Student: A glutamine sits in the middle of this site, with binder side chains gathered around it. It belongs to the target, an acyl-CoA N-acyltransferase from Pseudomonadota, or possibly one domain of it.

The target is: MMEQNKLRVSTDWQEFDWQLMHEVLSNTYWAKNIPFAVMQKAVQHSLSFALFYETQQVGFARVITDQATFAYLADVFIVESMQGQGLAQFLLNEIVRHPQLQGLRRFLLATKDAHSLYSKFEFKPLQAPEVFMEINVANIYER

The starting minibinder is: GQAEVERVIGAYEALKRELLPLATPEADQRMLAAGARLRREHAGNAEIRQRLTDVYVRYNQEAEELRQQ

Structure prediction before any mutation:
Amino acid sequence: MMEQNKLRVSTDWQEFDWQLMHEVLSNTYWAKNIPFAVMQKAVQHSLSFALFYETQQVGFARVITDQATFAYLADVFIVESMQGQGLAQFLLNEIVRHPQLQGLRRFLLATKDAHSLYSKFEFKPLQAPEVFMEINVANIYER
Amino acid sequence: GQAEVERVIGAYEALKRELLPLATPEADQRMLAAGARLRREHAGNAEIRQRLTDVYVRYNQEAEELRQQ
């Protein structure tokens, strides 16, 4: 068990480990090959959360939001060496309690295999998925 | 030591100088992969980590500027 009093969450882009974030995100199934400039723009136009253990960034999450009515949680990761120790849950608790994310009509996410994690924070399957529509571009960053 | 820091950062900067004029997706991937390797090899060195990240950020900024011209 790691020491939780050494965990810190920051929303200050000046502290983010941009190289770590690009290395991890560009190898995820949902953002494979994301160009650095696209990633940085997305992070800067979102309410973005970096998780630190001591001085080292060990996790990340990005919330696309108007901070009033809607939010979408994206790009959640914990570095592989630190997985399995409750860090994703710690980060999510900080996010759902964040003052700028209260009073929303809808807080949305998509997950392939982490439903049990998000259910701990009251996320549920869509009641009416058929009312959602999308334009999907498969392999958008493939070059 | 400090000599190790300068050697590692110098090597990454040399790679940047080689790859930046190419401005290709392949060059970008080589820059990313080299950075990942160097960060693993020097995982316990916060100064190397920060300095590598600075070079990587500058590479991507300059590459984007070139693509927009």

Tutor: That is the target's Gln19, met by the binder's Tyr12 on helix 1, Arg39 on helix 2, and Thr53 and Tyr56 on helix 3. All structures and binding changes here are computed, not measured. Each trial alters the best design so far, the template.

Student: What does A36N/N60F do?

Tutor: It is expected to hurt, so the start remains the template. Asn36 lies against the target's Glu23 as alanine did, and Phe60 inherits asparagine's contact with the target's Phe36. Other contacts come and go without clearly explaining the decline.

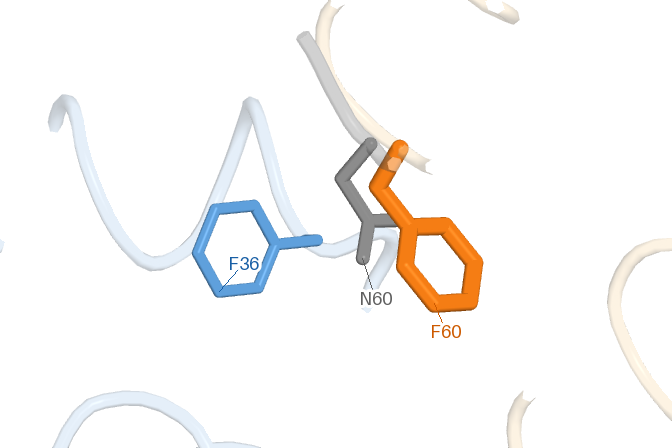
N60F beside the target's Phe36, with the old side chain gray, the new one orange and the target blue. These views use one predicted model apiece and draw its polar contacts as dashes; the text goes by what most predictions agree on, which may be fewer bonds.

Student: And L32M/N60F?

Tutor: That outperforms the start in silico and becomes the template. On helix 2, Leu32 rested on the target's Glu23, while Met32 only grazes that area. On helix 3, Phe60 reaches the target's His22 as well as Phe36. A ring plausibly suits those aromatic neighbours, but N60F also appears in the previous trial, so neither swap earns sole credit.

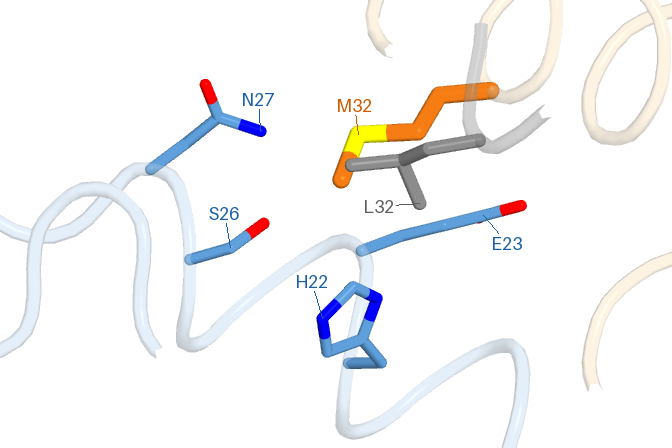
L32M near the target's His22, Glu23, Ser26 and Asn27.

Student: How does D28E/Y56E fare?

Tutor: It is expected to be a far weaker binder, with no reliable placement on the target. Asp28 had a salt bridge to the target's Arg143, and Tyr56 lay across Gln19, His22 and Glu23. Trading that ring for a negative charge near Glu23 may be costly, though the swaps aren't separated.

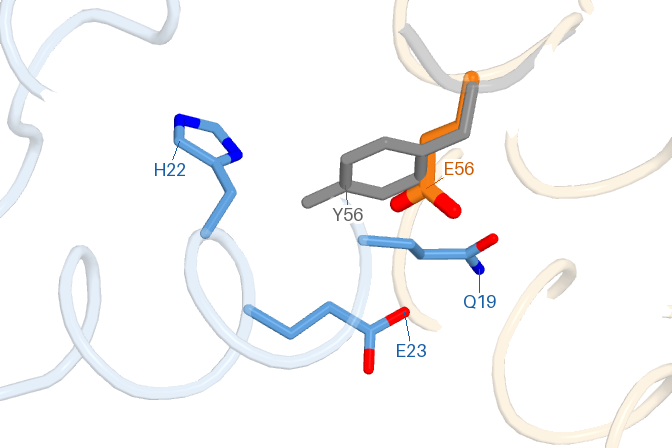
Y56E laid onto the earlier pose, by the target's Gln19, His22 and Glu23.

Student: What about Y12F/A46N?

Tutor: The pair is expected to help, and both swaps join the template. Position 12 has no lasting target contact before or after. Ala46 on helix 3 had none either, but Asn46 hydrogen-bonds to Thr55 in a target loop. The amide may supply a useful anchor, although the binder's Met32 also settles against His22 and its Gly35 gains a backbone hydrogen bond to Gln19.

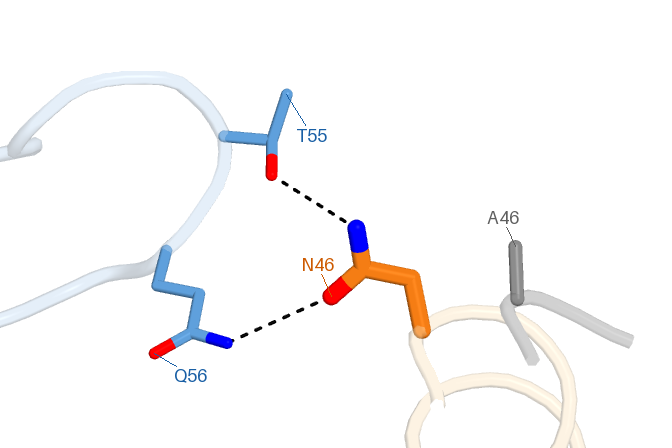
A46N with the target's Thr55 and Gln56.

Student: What happens with M32R/R39E?

Tutor: It underperforms badly in silico, and its position becomes uncertain. Met32 had leaned on the target's His22, and Arg39 had formed a salt bridge with Asp17. Glutamate would probably repel that aspartate, but either swap could contribute.

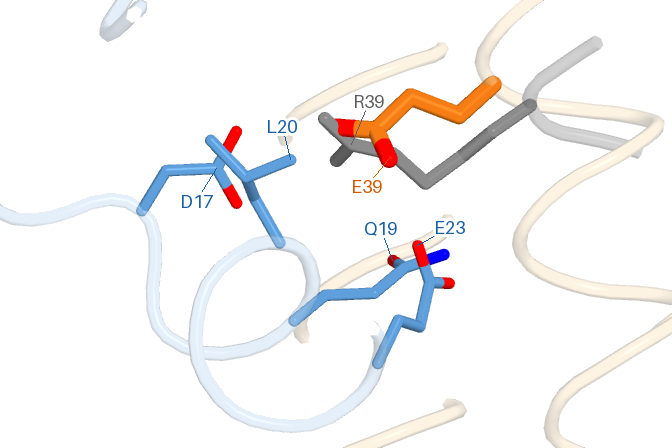
R39E among the target's Asp17, Gln19, Leu20 and Glu23.

Student: And R49Q?

Tutor: This swap is expected to hurt greatly. Arg49 on helix 3 lay against the target's Gln56, whereas glutamine finds no steady partner. Arginine's reach may matter, or its charge, since it pairs with the target's Asp17 in some variants.

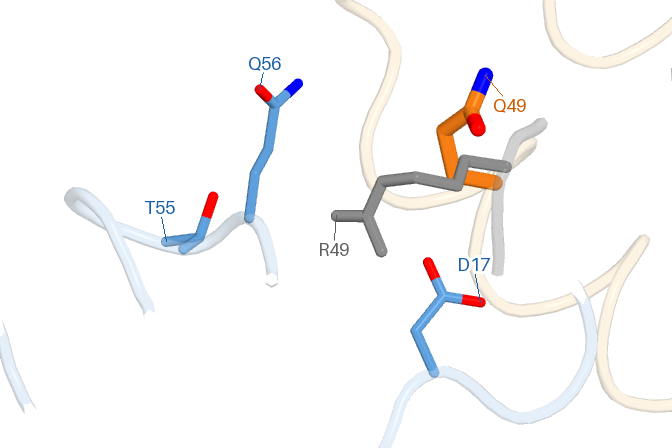
R49Q near the target's Asp17, Thr55 and Gln56.

Student: What does R39A do?

Tutor: The variant is expected to be a much weaker binder. Alanine loses the salt bridge to the target's Asp17 and only brushes Gln19. This lone swap suggests that the long, positive side chain matters in its own right.

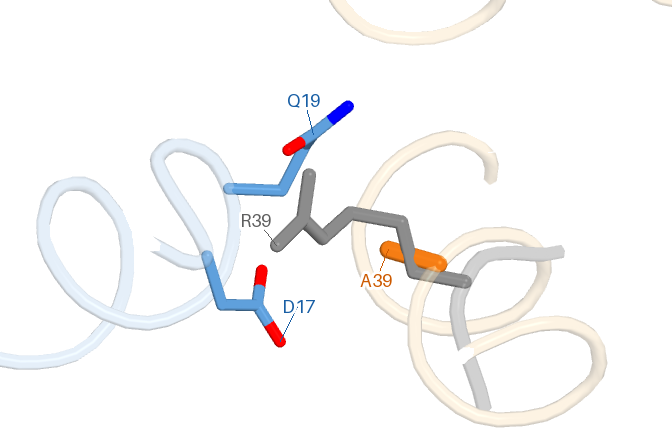
R39A by the target's Asp17 and Gln19, with the old binder laid onto the new pose.

Student: How about P25Q/R39H?

Tutor: It underperforms by a wide margin in silico. Gln25 on helix 2 keeps proline's contact with the target's Arg143. His39 touches the target's Gln19 and Leu20 but, shorter and mostly neutral, makes no bridge to Asp17. The binder's Arg49 picks up that pairing, apparently without compensating.

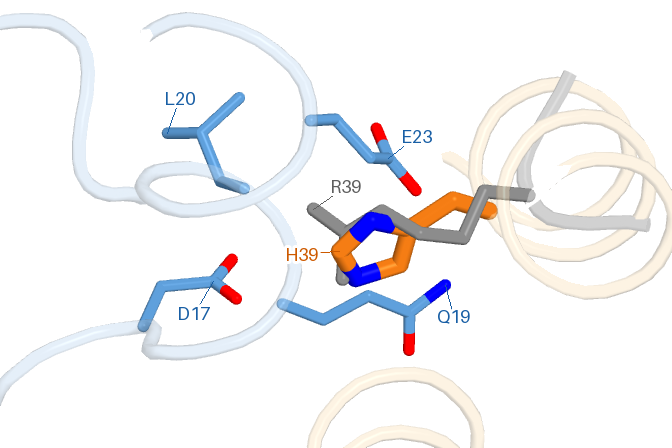
R39H with the target's Asp17, Gln19, Leu20 and Glu23.

Student: What comes of G35Y?

Tutor: It is expected to hurt severely. Gly35 on helix 2 made a backbone hydrogen bond to the target's Gln19. Tyrosine bonds to the backbone of Phe16 and Trp18 and presses on Trp18 and Gln19, but the binder sits differently. The original fit probably leaves no room for a ring, so new contacts need not mean progress.

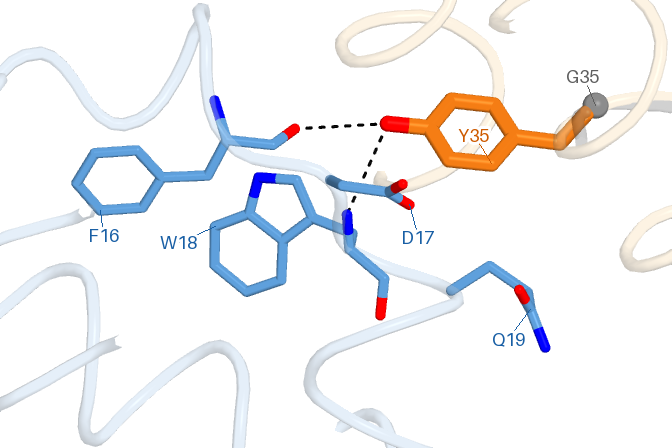
G35Y by the target's Phe16, Trp18 and Gln19, with the old binder laid onto the new pose.

Student: And P25A/M32D?

Tutor: That is expected to be a far weaker binder, lacking any trustworthy docked arrangement. Pro25 had touched the target's Arg143, and Met32 its His22. Aspartate near the target's Glu23 could be unfavourable, though losing proline may matter too.

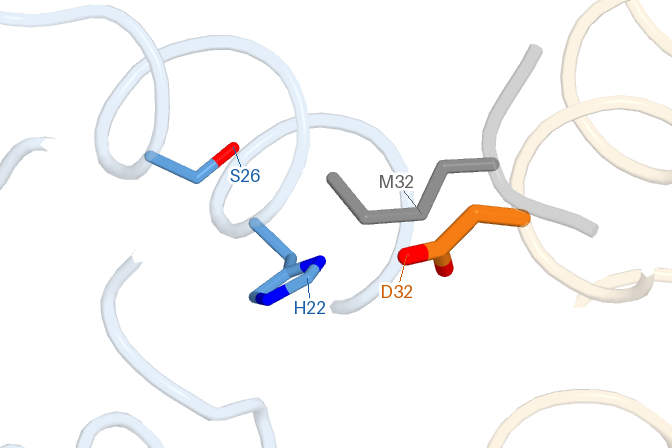
M32D beside the target's His22 and Ser26.

Student: What does Y56F do?

Tutor: It underperforms drastically in silico. Tyr56 nestled against the target's Gln19, His22 and Phe36 and hydrogen-bonded to His22. Phenylalanine lacks only the hydroxyl, yet the binder can no longer be placed with confidence, which points to that bond as an anchor.

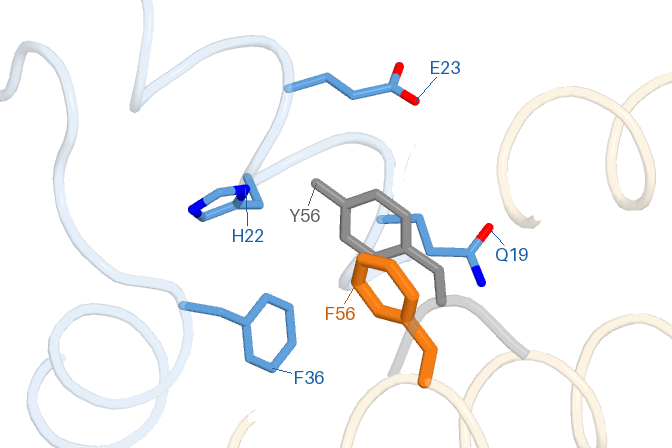
Y56F among the target's Gln19, His22, Glu23 and Phe36.

Student: How does M32N fare?

Tutor: It is expected to hurt a great deal. Asparagine touches the target's Glu23 and hydrogen-bonds to Ser26, but methionine's contact with His22 goes, and helix 3 loses packing against Trp18 and Ala37. Alongside the leucine, arginine and aspartate variants, this suggests position 32 prefers a nonpolar side chain.

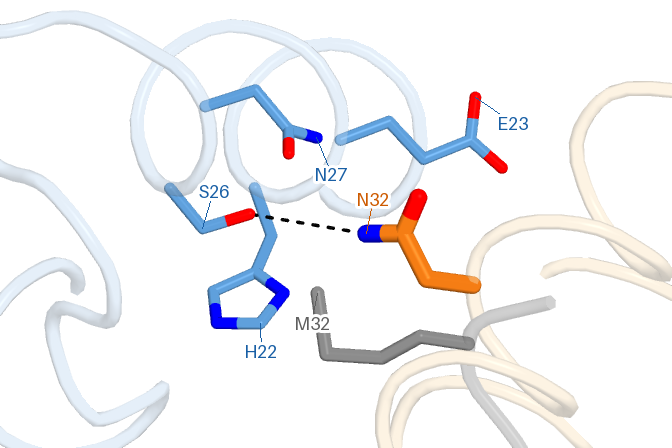
M32N with the target's His22, Glu23, Ser26 and Asn27.

Student: What about G35L/V57S?

Tutor: The pair underperforms heavily in silico, leaving no dependable pose. Leucine may crowd the spot where Gly35 approached the target's Gln19, while serine removes the greasy surface that Val57, on helix 3, offered to Trp18 and Phe36. Either could be responsible.

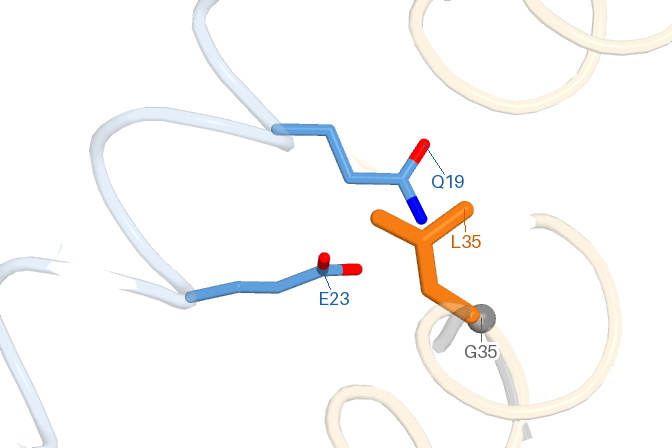
G35L laid onto the earlier pose, near the target's Gln19 and Glu23.

Student: And R39W/N46Y?

Tutor: This is expected to be a much weaker binder, and where it sits is unclear. Bulky rings replace the partners of the target's Asp17 and Thr55. That fits the other Arg39 replacements, without isolating the effect of Tyr46.

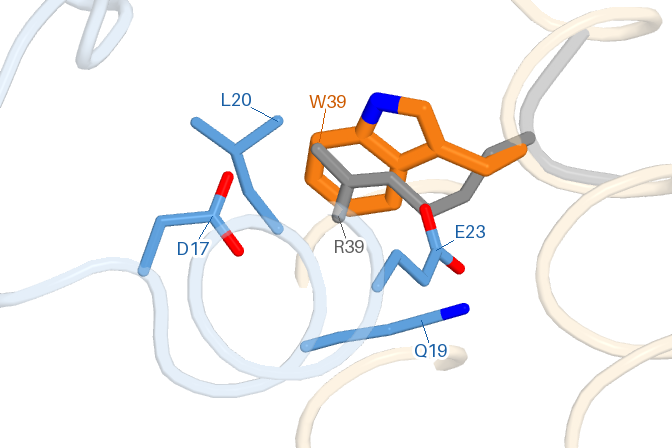
R39W laid onto the earlier pose, by the target's Asp17, Gln19 and Leu20.

Student: What happens with T53N?

Tutor: It is expected to be a stronger binder and becomes the template. Thr53 packed against and hydrogen-bonded to the target's Gln19. Asn53 rests on Asp17 and bonds to the backbone of Trp18 and Gln19. Its longer amide seems well placed for those main-chain groups, which generally move less than side chains.

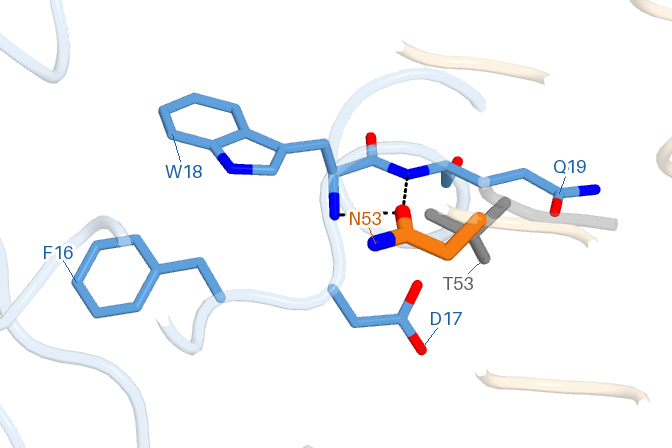
T53N with the target's Phe16, Asp17, Trp18 and Gln19.

Student: How about V57R/Q61R?

Tutor: Together they are expected to hurt sharply. Arg57 still meets the target's Trp18 and Phe36. Further along helix 3, Arg61 loses glutamine's faint touch on Gln40, and Glu64 leaves the target's Ala37. A charge may suit the aromatic patch poorly, but neither swap is tried alone.

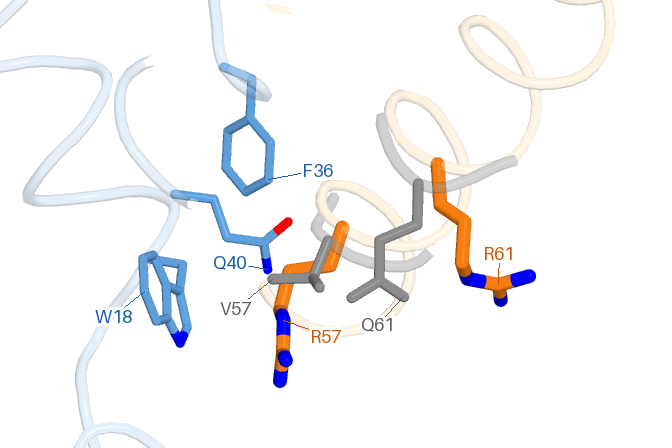
V57R/Q61R near the target's Trp18, Phe36 and Gln40.

Student: And Q61D?

Tutor: It performs about the same in silico, so the template stays. Aspartate hydrogen-bonds to the target's Gln40, which glutamine only skimmed. Perhaps that bond merely replaces bonds to water.

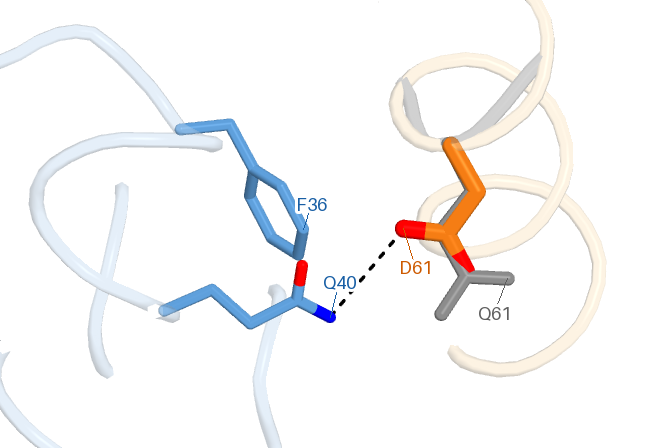
Q61D beside the target's Phe36 and Gln40.

Student: Which design comes out best?

Tutor: The one carrying Y12F/L32M/A46N/T53N/N60F. It is expected to be a far stronger binder than the start, with a confidently predicted interface.

Its sequence is: GQAEVERVIGAFEALKRELLPLATPEADQRMMAAGARLRREHAGNNEIRQRLNDVYVRYFQEAEELRQQ

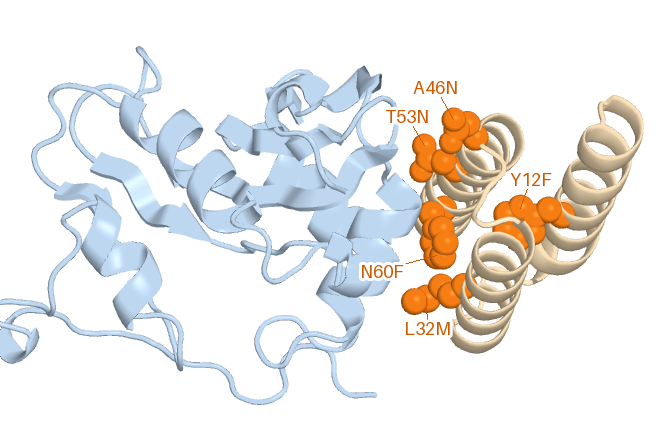
The final complex, with the target pale blue, the binder pale orange and side chains that differ from the start as orange spheres.

Student: So what does this target want from a binder?

Tutor: The predictions favor precise polar contacts beside a nonpolar patch. For the polar part, they favor Arg39 pairing with the target's Asp17, Asn53 bonding to the backbone of Trp18 and Gln19, and Tyr56 offering its hydroxyl to His22. Arg49 and, less certainly, Asn46 engage the target's Gln56 and Thr55.

For packing, they favor Met32 against the target's His22, with Val57 and Phe60 covering Trp18, Phe36 and His22, though those two positions change only in paired swaps. They argue against bulk at Gly35, polar or charged side chains at 32 and probably 57, and giving up Arg39, Arg49 or the hydroxyl of Tyr56.